# Fitting a minibinder to a helical face of a Massilia DUF3144 protein

This site posed a problem of mixed chemistry. The target, a DUF3144 domain-containing protein from Massilia, presented a long strip of nonpolar helical surface bordered by acidic and basic side chains. A binder had to cover that strip while accommodating the charges beside it. All structures and binding effects described here were computed, and none was measured.

Target sequence: MSTKNPAPLFKPFSWVSEQNQAGRYDMLSNIRDLASGVATALQLVERSELLEIAGDARIIDGATARRFYRMSIAAMSVIESYIDEHFDEMDDLGAQTNSQKGGA

Starting minibinder: SAKLIILLAKLVAIIAEIILDYYAGKRGGGPMTPEEIEEVEEKLEQAKEIIDDAEEEVDEEGDEAARELLEVSKRVVKSLEKALEKAKAKQ

Computed backbone of the complex, before any changes:
């Protein structure tokens, strides 16, 4: 019986501290899942629109397409918040301090 | 419109790629390499082109939900640009 977990899409985080790596991995995984979910949902809406243009019945009605748009907006807002708070806070605390002291 | 939806899906996909590329460079424990920076810059330029095209479509079509999605995606791209500039400053 296989006990193997899915491999990550990119190299392990062994050179980031393990505590930072765990928190950063969760944030990165959340961002990736949200962005992938949005892209997939929009592709489904697109496919439904193309079916309707071709004269077939749409597979996603207008109310469902609207819900996918609302979900996508919320997901991208979460991604924005993660980037602004977590990228700046975690990555930038050291680098931002150096850059802001040296910039003007 | 199907054109606007495709543009938004492409924009989200490029944003996801930029995040992965940016984090790959940073996870090395040092500044991004010049090659990683150039890759991210090219993807950011592509994202900005898609944004320009999507802005024209949304202004002509007037879809409020698509407009809101575009606006939040633009803010994400701006945040990624700021992160890239900080990474370039560490070069």
């Amino acid at each position: 019986m296989s006990t193997k977990n899915p491999a990550p899409l990119f190299k392990p985080f062994s050179w980031v501290s393990e505590q930072n790596q765990a928190g950063r991995y969760d944030m990165l995984s959340n961002i990736r899942d949200l962005a992938s979910g949005v892209a997939t949902a929009l592709q489904l809406v697109e496919r439904s629109e193309l079916l309707e243009i071709a004269g077939d019945a749409r597979i996603i009605d207008g109310a469902t397409a609207r819900r996918f748009y609302r979900m996508s907006i919320a997901a991208m807002s979460v991604i924005e918040s993660y980037i602004d708070e977590h990228f700046d806070e975690m990555d930038d605390l050291g680098a931002q301090t150096n850059s802001q002291k040296g910039g003007a | 419109s199907a054109k606007l939806i495709i543009l938004l899906a492409k924009l989200v996909a490029i944003i996801a790629e930029i995040i992965l590329d940016y984090y790959a460079g940073k996870r090395g424990g040092g500044p991004m390499t010049p090659e990683e920076i150039e890759e991210v810059e090219e993807k950011l330029e592509q994202a900005k082109e898609i944004i320009d095209d999507a802005e024209e479509e949304v202004d002509e079509e007037g879809d409020e939900a698509a407009r809101e999605l575009l606006e939040v995606s633009k803010r994400v791209v701006k945040s990624l640009e700021k992160a890239l500039e900080k990474a370039k400053a560490k070069q």

The 91-residue binder met the target mainly through helices 1 and 4. Each mutant was built on, and compared with, the best design so far, called the parent sequence.

## The rim of the site

The first substitution, A2I, replaced an alanine at the start of binder helix 1 that rested against target Leu50. Predicted affinity was essentially unchanged, and the parent sequence was kept. Isoleucine also reached target Glu49 and Ile53, but binder Ile5 lost Glu49, so the contacts may simply have been redistributed.

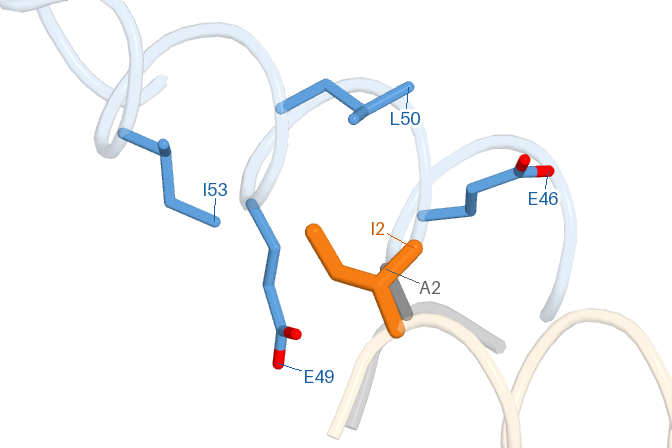
A2I beside target Glu46, Glu49, Leu50 and Ile53, with the old side chain gray, the new one orange and target residues blue. Here and below, any dashes link polar atoms that lie close in one sampled model; the text follows the consensus of the predictions, so the two can differ.

In binder helix 2, K26R exchanged a lysine that only grazed target Asp91. The mutant performed about as well in silico and was not retained. Arginine formed a salt bridge with Asp91, but an ion pair at the rim probably gained little over contact with water.

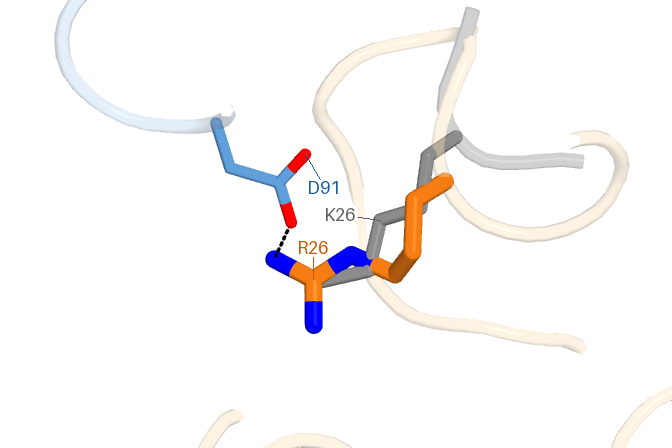
K26R beside target Asp91.

## The central helical faces

Binder Arg75, in helix 4, lay against target Glu80 and formed a salt bridge with it. R75H was predicted to weaken binding severely. No reliable pose emerged, so the new contacts were unknown. Histidine is shorter and mostly neutral, and presumably could not sustain the ion pair.

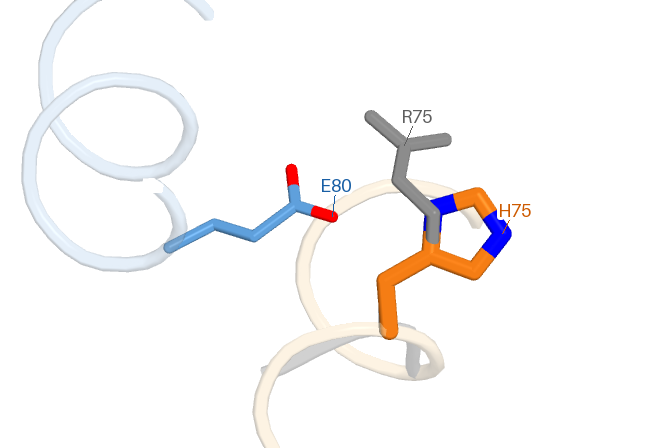
R75H overlaid on the parent pose, with target Glu80.

V12W altered a valine in binder helix 1 that nestled among target Ala35, Val38 and Met76. This mutant was predicted to bind far worse, and it could not be placed on the target with confidence. The indole was likely too large for a space that suited valine.

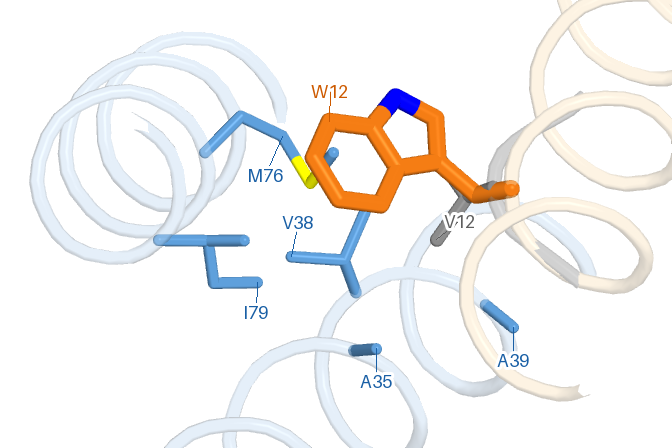
V12W overlaid on the parent pose, with target Ala35, Val38, Ala39, Met76 and Ile79.

Near the start of helix 4, A65L enlarged a binder alanine that touched target Tyr69. The modelled interface improved, and the mutant became the parent sequence. Leucine kept Tyr69 and added target Arg66 and Arg70. Arginine offers a hydrocarbon stem beneath its charged tip, so leucine probably covered nonpolar surface beyond alanine's reach.

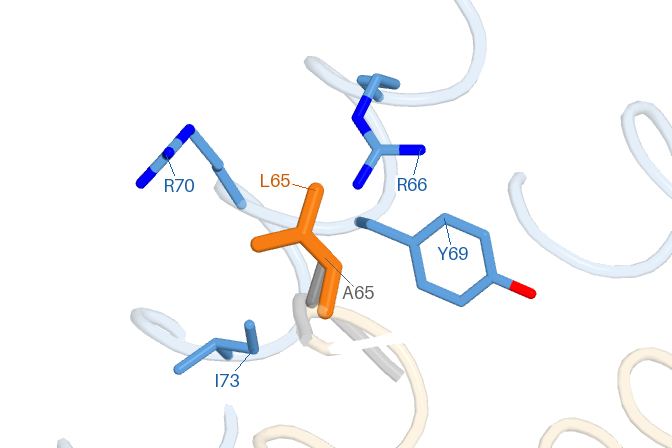
A65L among target Arg66, Tyr69, Arg70 and Ile73.

One turn along, L69V shortened a binder leucine that contacted target Leu42, Tyr69, Ser72 and Ile73. Predicted affinity decreased, so leucine stayed. Valine retained only Tyr69 and Ile73, although binder Val12 picked up target Ala39 and binder Val76 picked up target Ile79. The shorter, β-branched side chain likely left the space underfilled.

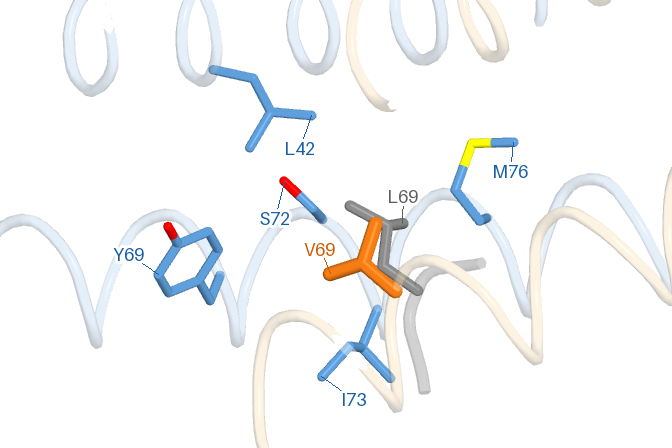
L69V with target Leu42, Tyr69, Ser72, Ile73 and Met76.

## The acidic patches and the flank around target Tyr69

A2G removed the binder methyl group that rested on target Leu50. The mutant underperformed in silico and was set aside. Glycine merely brushed target Glu46 and Glu49. Losing the Leu50 contact could account for this, as could a looser start to the helix.

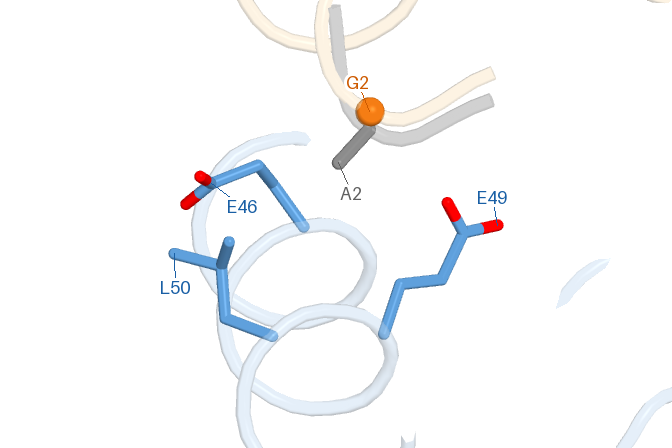
A2G near target Glu46, Glu49 and Leu50.

Binder Ser79, in helix 4, was hydrogen-bonded to target Asp84. S79K was predicted to strengthen binding greatly and was carried forward. Lysine lay along target Glu80 and Ile83 and formed salt bridges with both Glu80 and Asp84. Its hydrocarbon stem and cationic tip seemed well matched to a nonpolar residue flanked by carboxylates. Elsewhere, binder Tyr23 gained target His86, while binder Leu69, Val72 and Lys86 lost target Leu42, Ser77 and Asp88, respectively.

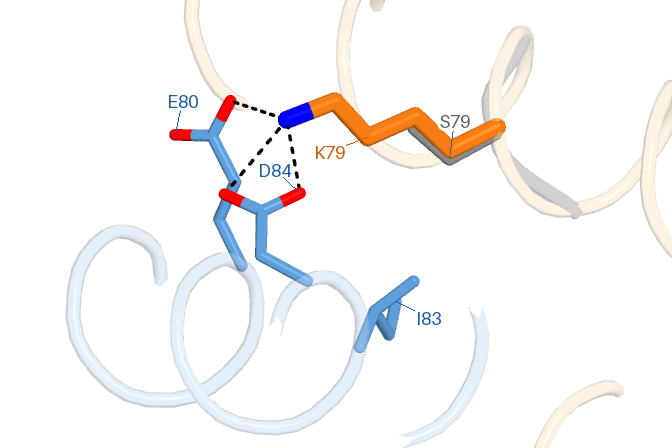
S79K with target Glu80, Ile83 and Asp84, the old binder overlaid on the new pose.

L69D put a carboxylate where the binder leucine now touched target Tyr69, Ser72, Ile73 and Met76. The modelled interface deteriorated sharply, and the substitution was dropped. Aspartate hydrogen-bonded to Ser72 and still met Ile73, but lost Tyr69 and Met76. That bond probably could not repay the cost of burying a charge in largely nonpolar surroundings.

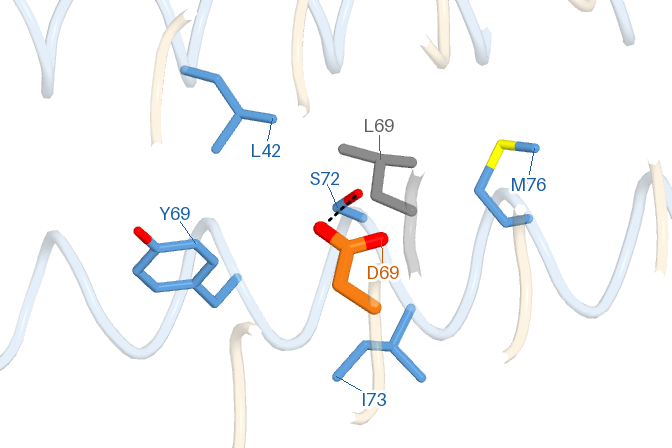
L69D among target Leu42, Tyr69, Ser72, Ile73 and Met76.

The next mutant combined I5A and D63F. Binder Ile5 had contacted target Leu42, Val45, Glu46 and Glu49, whereas binder Asp63, in a loop, had no persistent partner. The pair outperformed the parent sequence in silico, and both were adopted. Ala5 kept Val45 and Glu46, and Phe63 settled against target Tyr69. Binder Ala2 also gained target Glu46 and binder Val72 gained target Glu80, while binder Tyr23 lost target Phe87. The aromatic contact may have helped, or the smaller residue may have let helix 1 seat better, but neither substitution was tested alone.

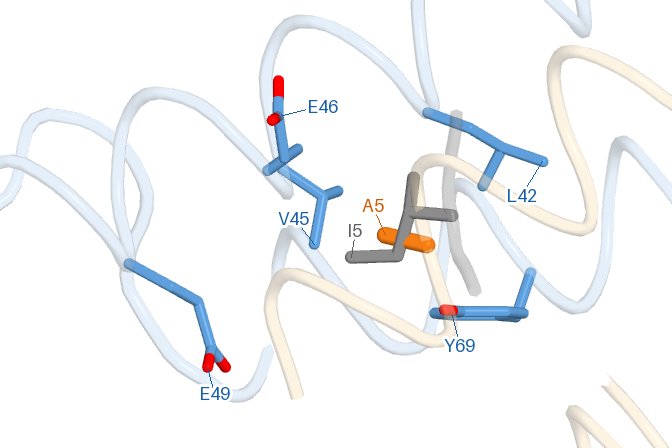
I5A with target Leu42, Val45, Glu46, Glu49 and Tyr69.

## The outer contacts and binder position 69

Y22M and K82V were made together, replacing a binder tyrosine that leaned on target Phe87 and a lysine that just skimmed it. Predicted binding hardly moved, and neither was kept. Neither new residue held a steady target contact, which suggested that the old contacts with Phe87 were dispensable.

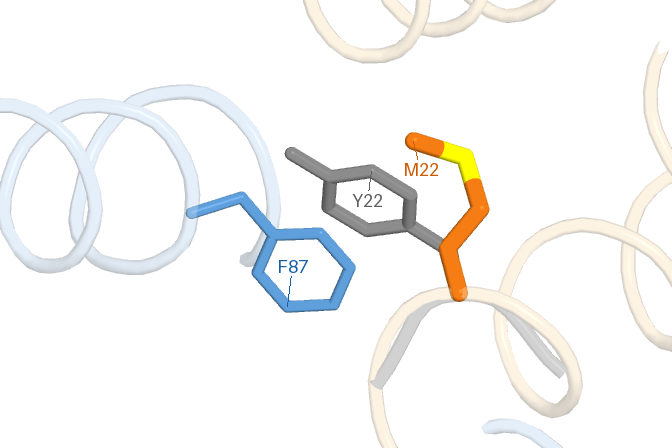
Y22M beside target Phe87.

Another pair, E68V and L69M, changed binder Glu68, which touched target Ile73, and binder Leu69, which touched target Tyr69, Ser72, Ile73 and Met76. The mutant was predicted to bind about as well as the parent sequence, which stayed in place. Val68 preserved the Ile73 contact, while Met69 met target Leu42 and Ser72. Long, uncharged methionine plausibly stood in for leucine, though the two substitutions could have offset each other.

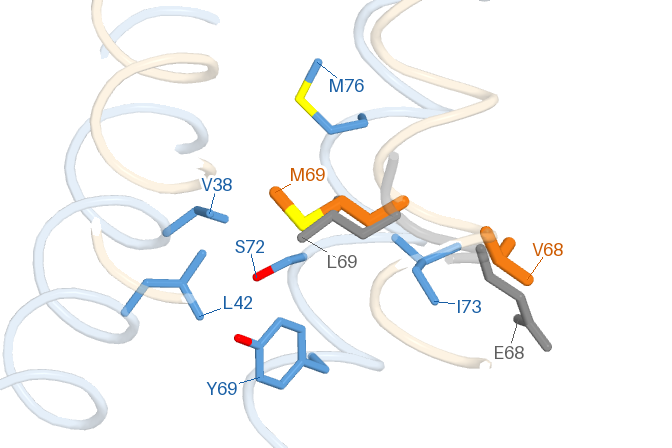
L69M and E68V with target Val38, Leu42, Tyr69, Ser72, Ile73 and Met76.

By now binder Ala2 touched target Glu46 and Leu50, and its backbone hydrogen-bonded to target Glu49. A2P left the modelled interface about as good as before and was not adopted. Proline contacted all of these and target Ile53. It has no amide hydrogen to donate, but the backbone of binder Ser1 now bonded to Glu49. Alanine, isoleucine and proline all reached Leu50, which may explain why they fared better than glycine.

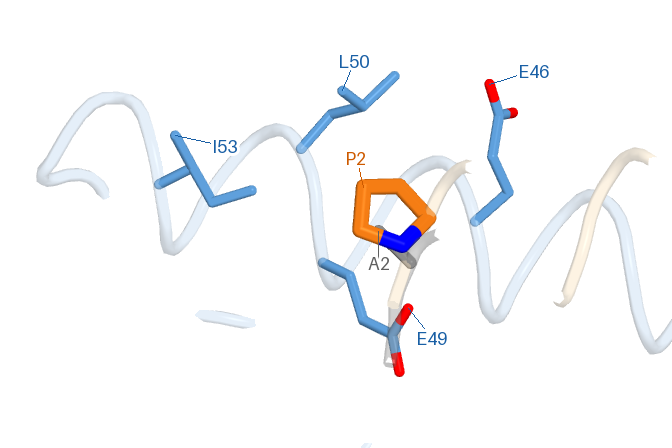
A2P with target Glu46, Glu49, Leu50 and Ile53.

At the other end of helix 1, Y23I replaced a binder tyrosine lying against target Met27, Leu28 and Met90. Predicted affinity held roughly steady, and tyrosine remained. Isoleucine lost Met90 but kept the other contacts, so an aliphatic side chain apparently sufficed.

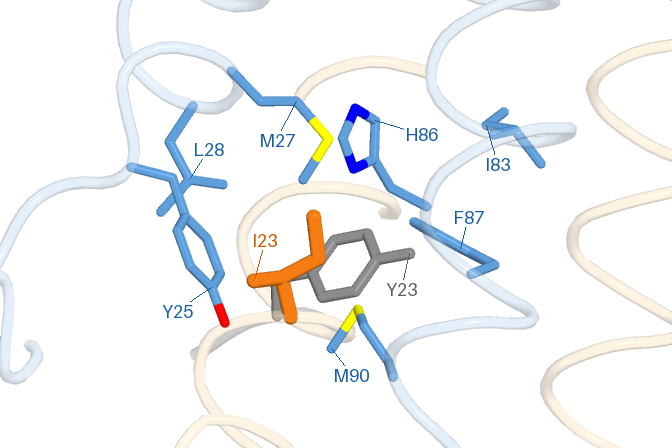
Y23I with target Tyr25, Met27, Leu28, Ile83, His86, Phe87 and Met90.

K86G removed a side chain of binder helix 4 that made only glancing contact with target Asp91. There was no appreciable change in silico, and the parent sequence stood. Glycine had no lasting target contact, but there had probably been little to lose.

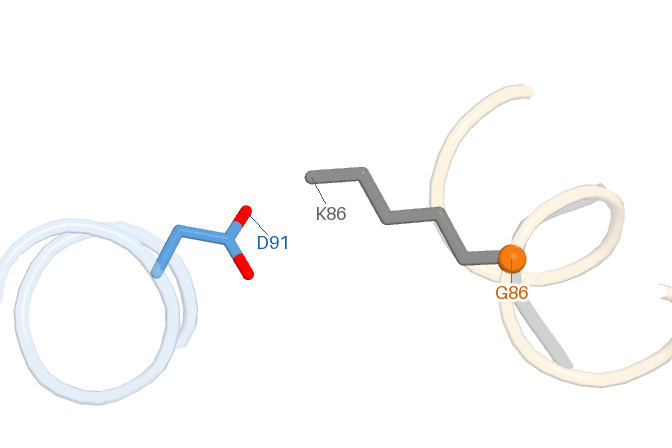
K86G near target Asp91.

L69H placed an imidazole where the binder leucine met target Tyr69, Ser72, Ile73 and Met76. The mutant was predicted to bind comparably and was not taken forward. Histidine hydrogen-bonded to Ser72 and touched Ile73, while target Tyr69 gained binder Leu8 and lost binder Ala66. Aspartate had made the same hydrogen bond, so histidine's tolerance more likely reflected its greater bulk and largely neutral state.

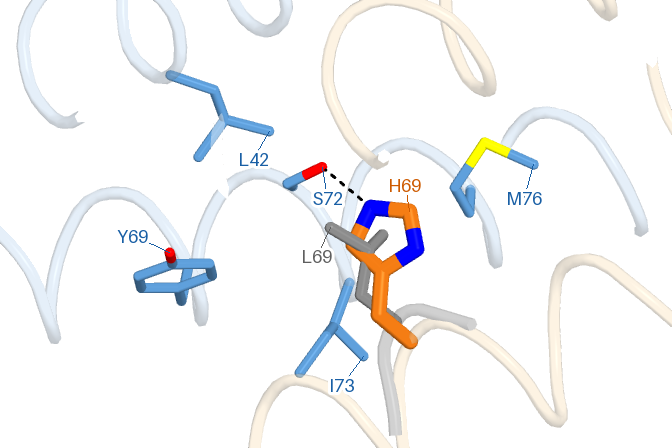
L69H among target Leu42, Tyr69, Ser72, Ile73 and Met76.

## The helix bearing target Ala39 and Glu46

Binder Ile6 lay against target Glu46. I6K had little effect on predicted affinity, so isoleucine was retained. Lysine also lay against Glu46 but formed no salt bridge, suggesting that the new charge found no useful geometry.

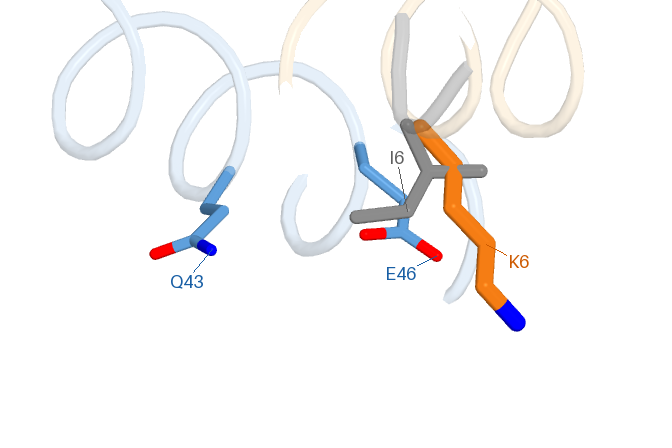
I6K beside target Gln43 and Glu46.

A9S and L80I together altered binder Ala9, which touched target Ala39, and binder Leu80, which touched target Ile83. The modelled interface neither improved nor deteriorated appreciably, and the pair was not kept. Both contacts survived, and serine added a hydrogen bond to the Ala39 backbone, perhaps only recovering the cost of taking its hydroxyl out of water.

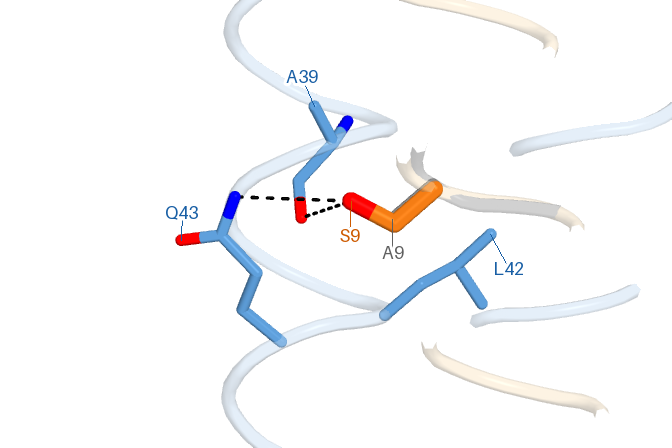
A9S with target Ala39, Leu42 and Gln43.

## The whole interface

The best design carried I5A, D63F, A65L and S79K. It had a confidently modelled interface and was predicted to bind far better than the starting minibinder.

Final sequence: SAKLAILLAKLVAIIAEIILDYYAGKRGGGPMTPEEIEEVEEKLEQAKEIIDDAEEEVDEEGFELARELLEVSKRVVKKLEKALEKAKAKQ

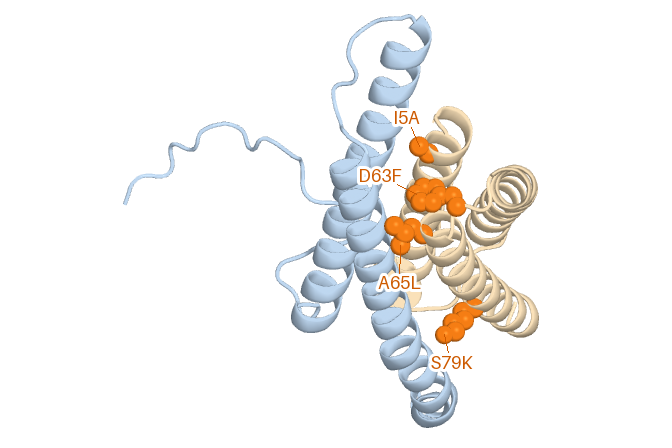
The final complex, with the target pale blue, the binder pale orange and side chains that differ from the start as orange spheres.

The predictions favored a close-fitting nonpolar core. It included a compact binder Val12 against target Ala35, Val38 and Met76, and an uncharged residue of about leucine's reach at binder position 69. Binder Ile15, Ile19 and Leu20 extended this surface but were never varied. On the flank around target Tyr69, the predictions favored binder Leu65, along with Phe63 when combined with Ala5 in helix 1. At the acidic patch of target Glu80 and Asp84, they favored long cationic side chains, binder Arg75 and Lys79.

The predictions argued against tryptophan at binder position 12, valine or aspartate at 69, histidine at 75 and glycine at 2. Binder positions 6, 22, 23, 26, 82 and 86 tolerated the substitutions tried, and a new salt bridge at the rim brought no clear gain. What the models rewarded most was a positive charge that reached paired carboxylates while its stem covered the nonpolar surface beside them.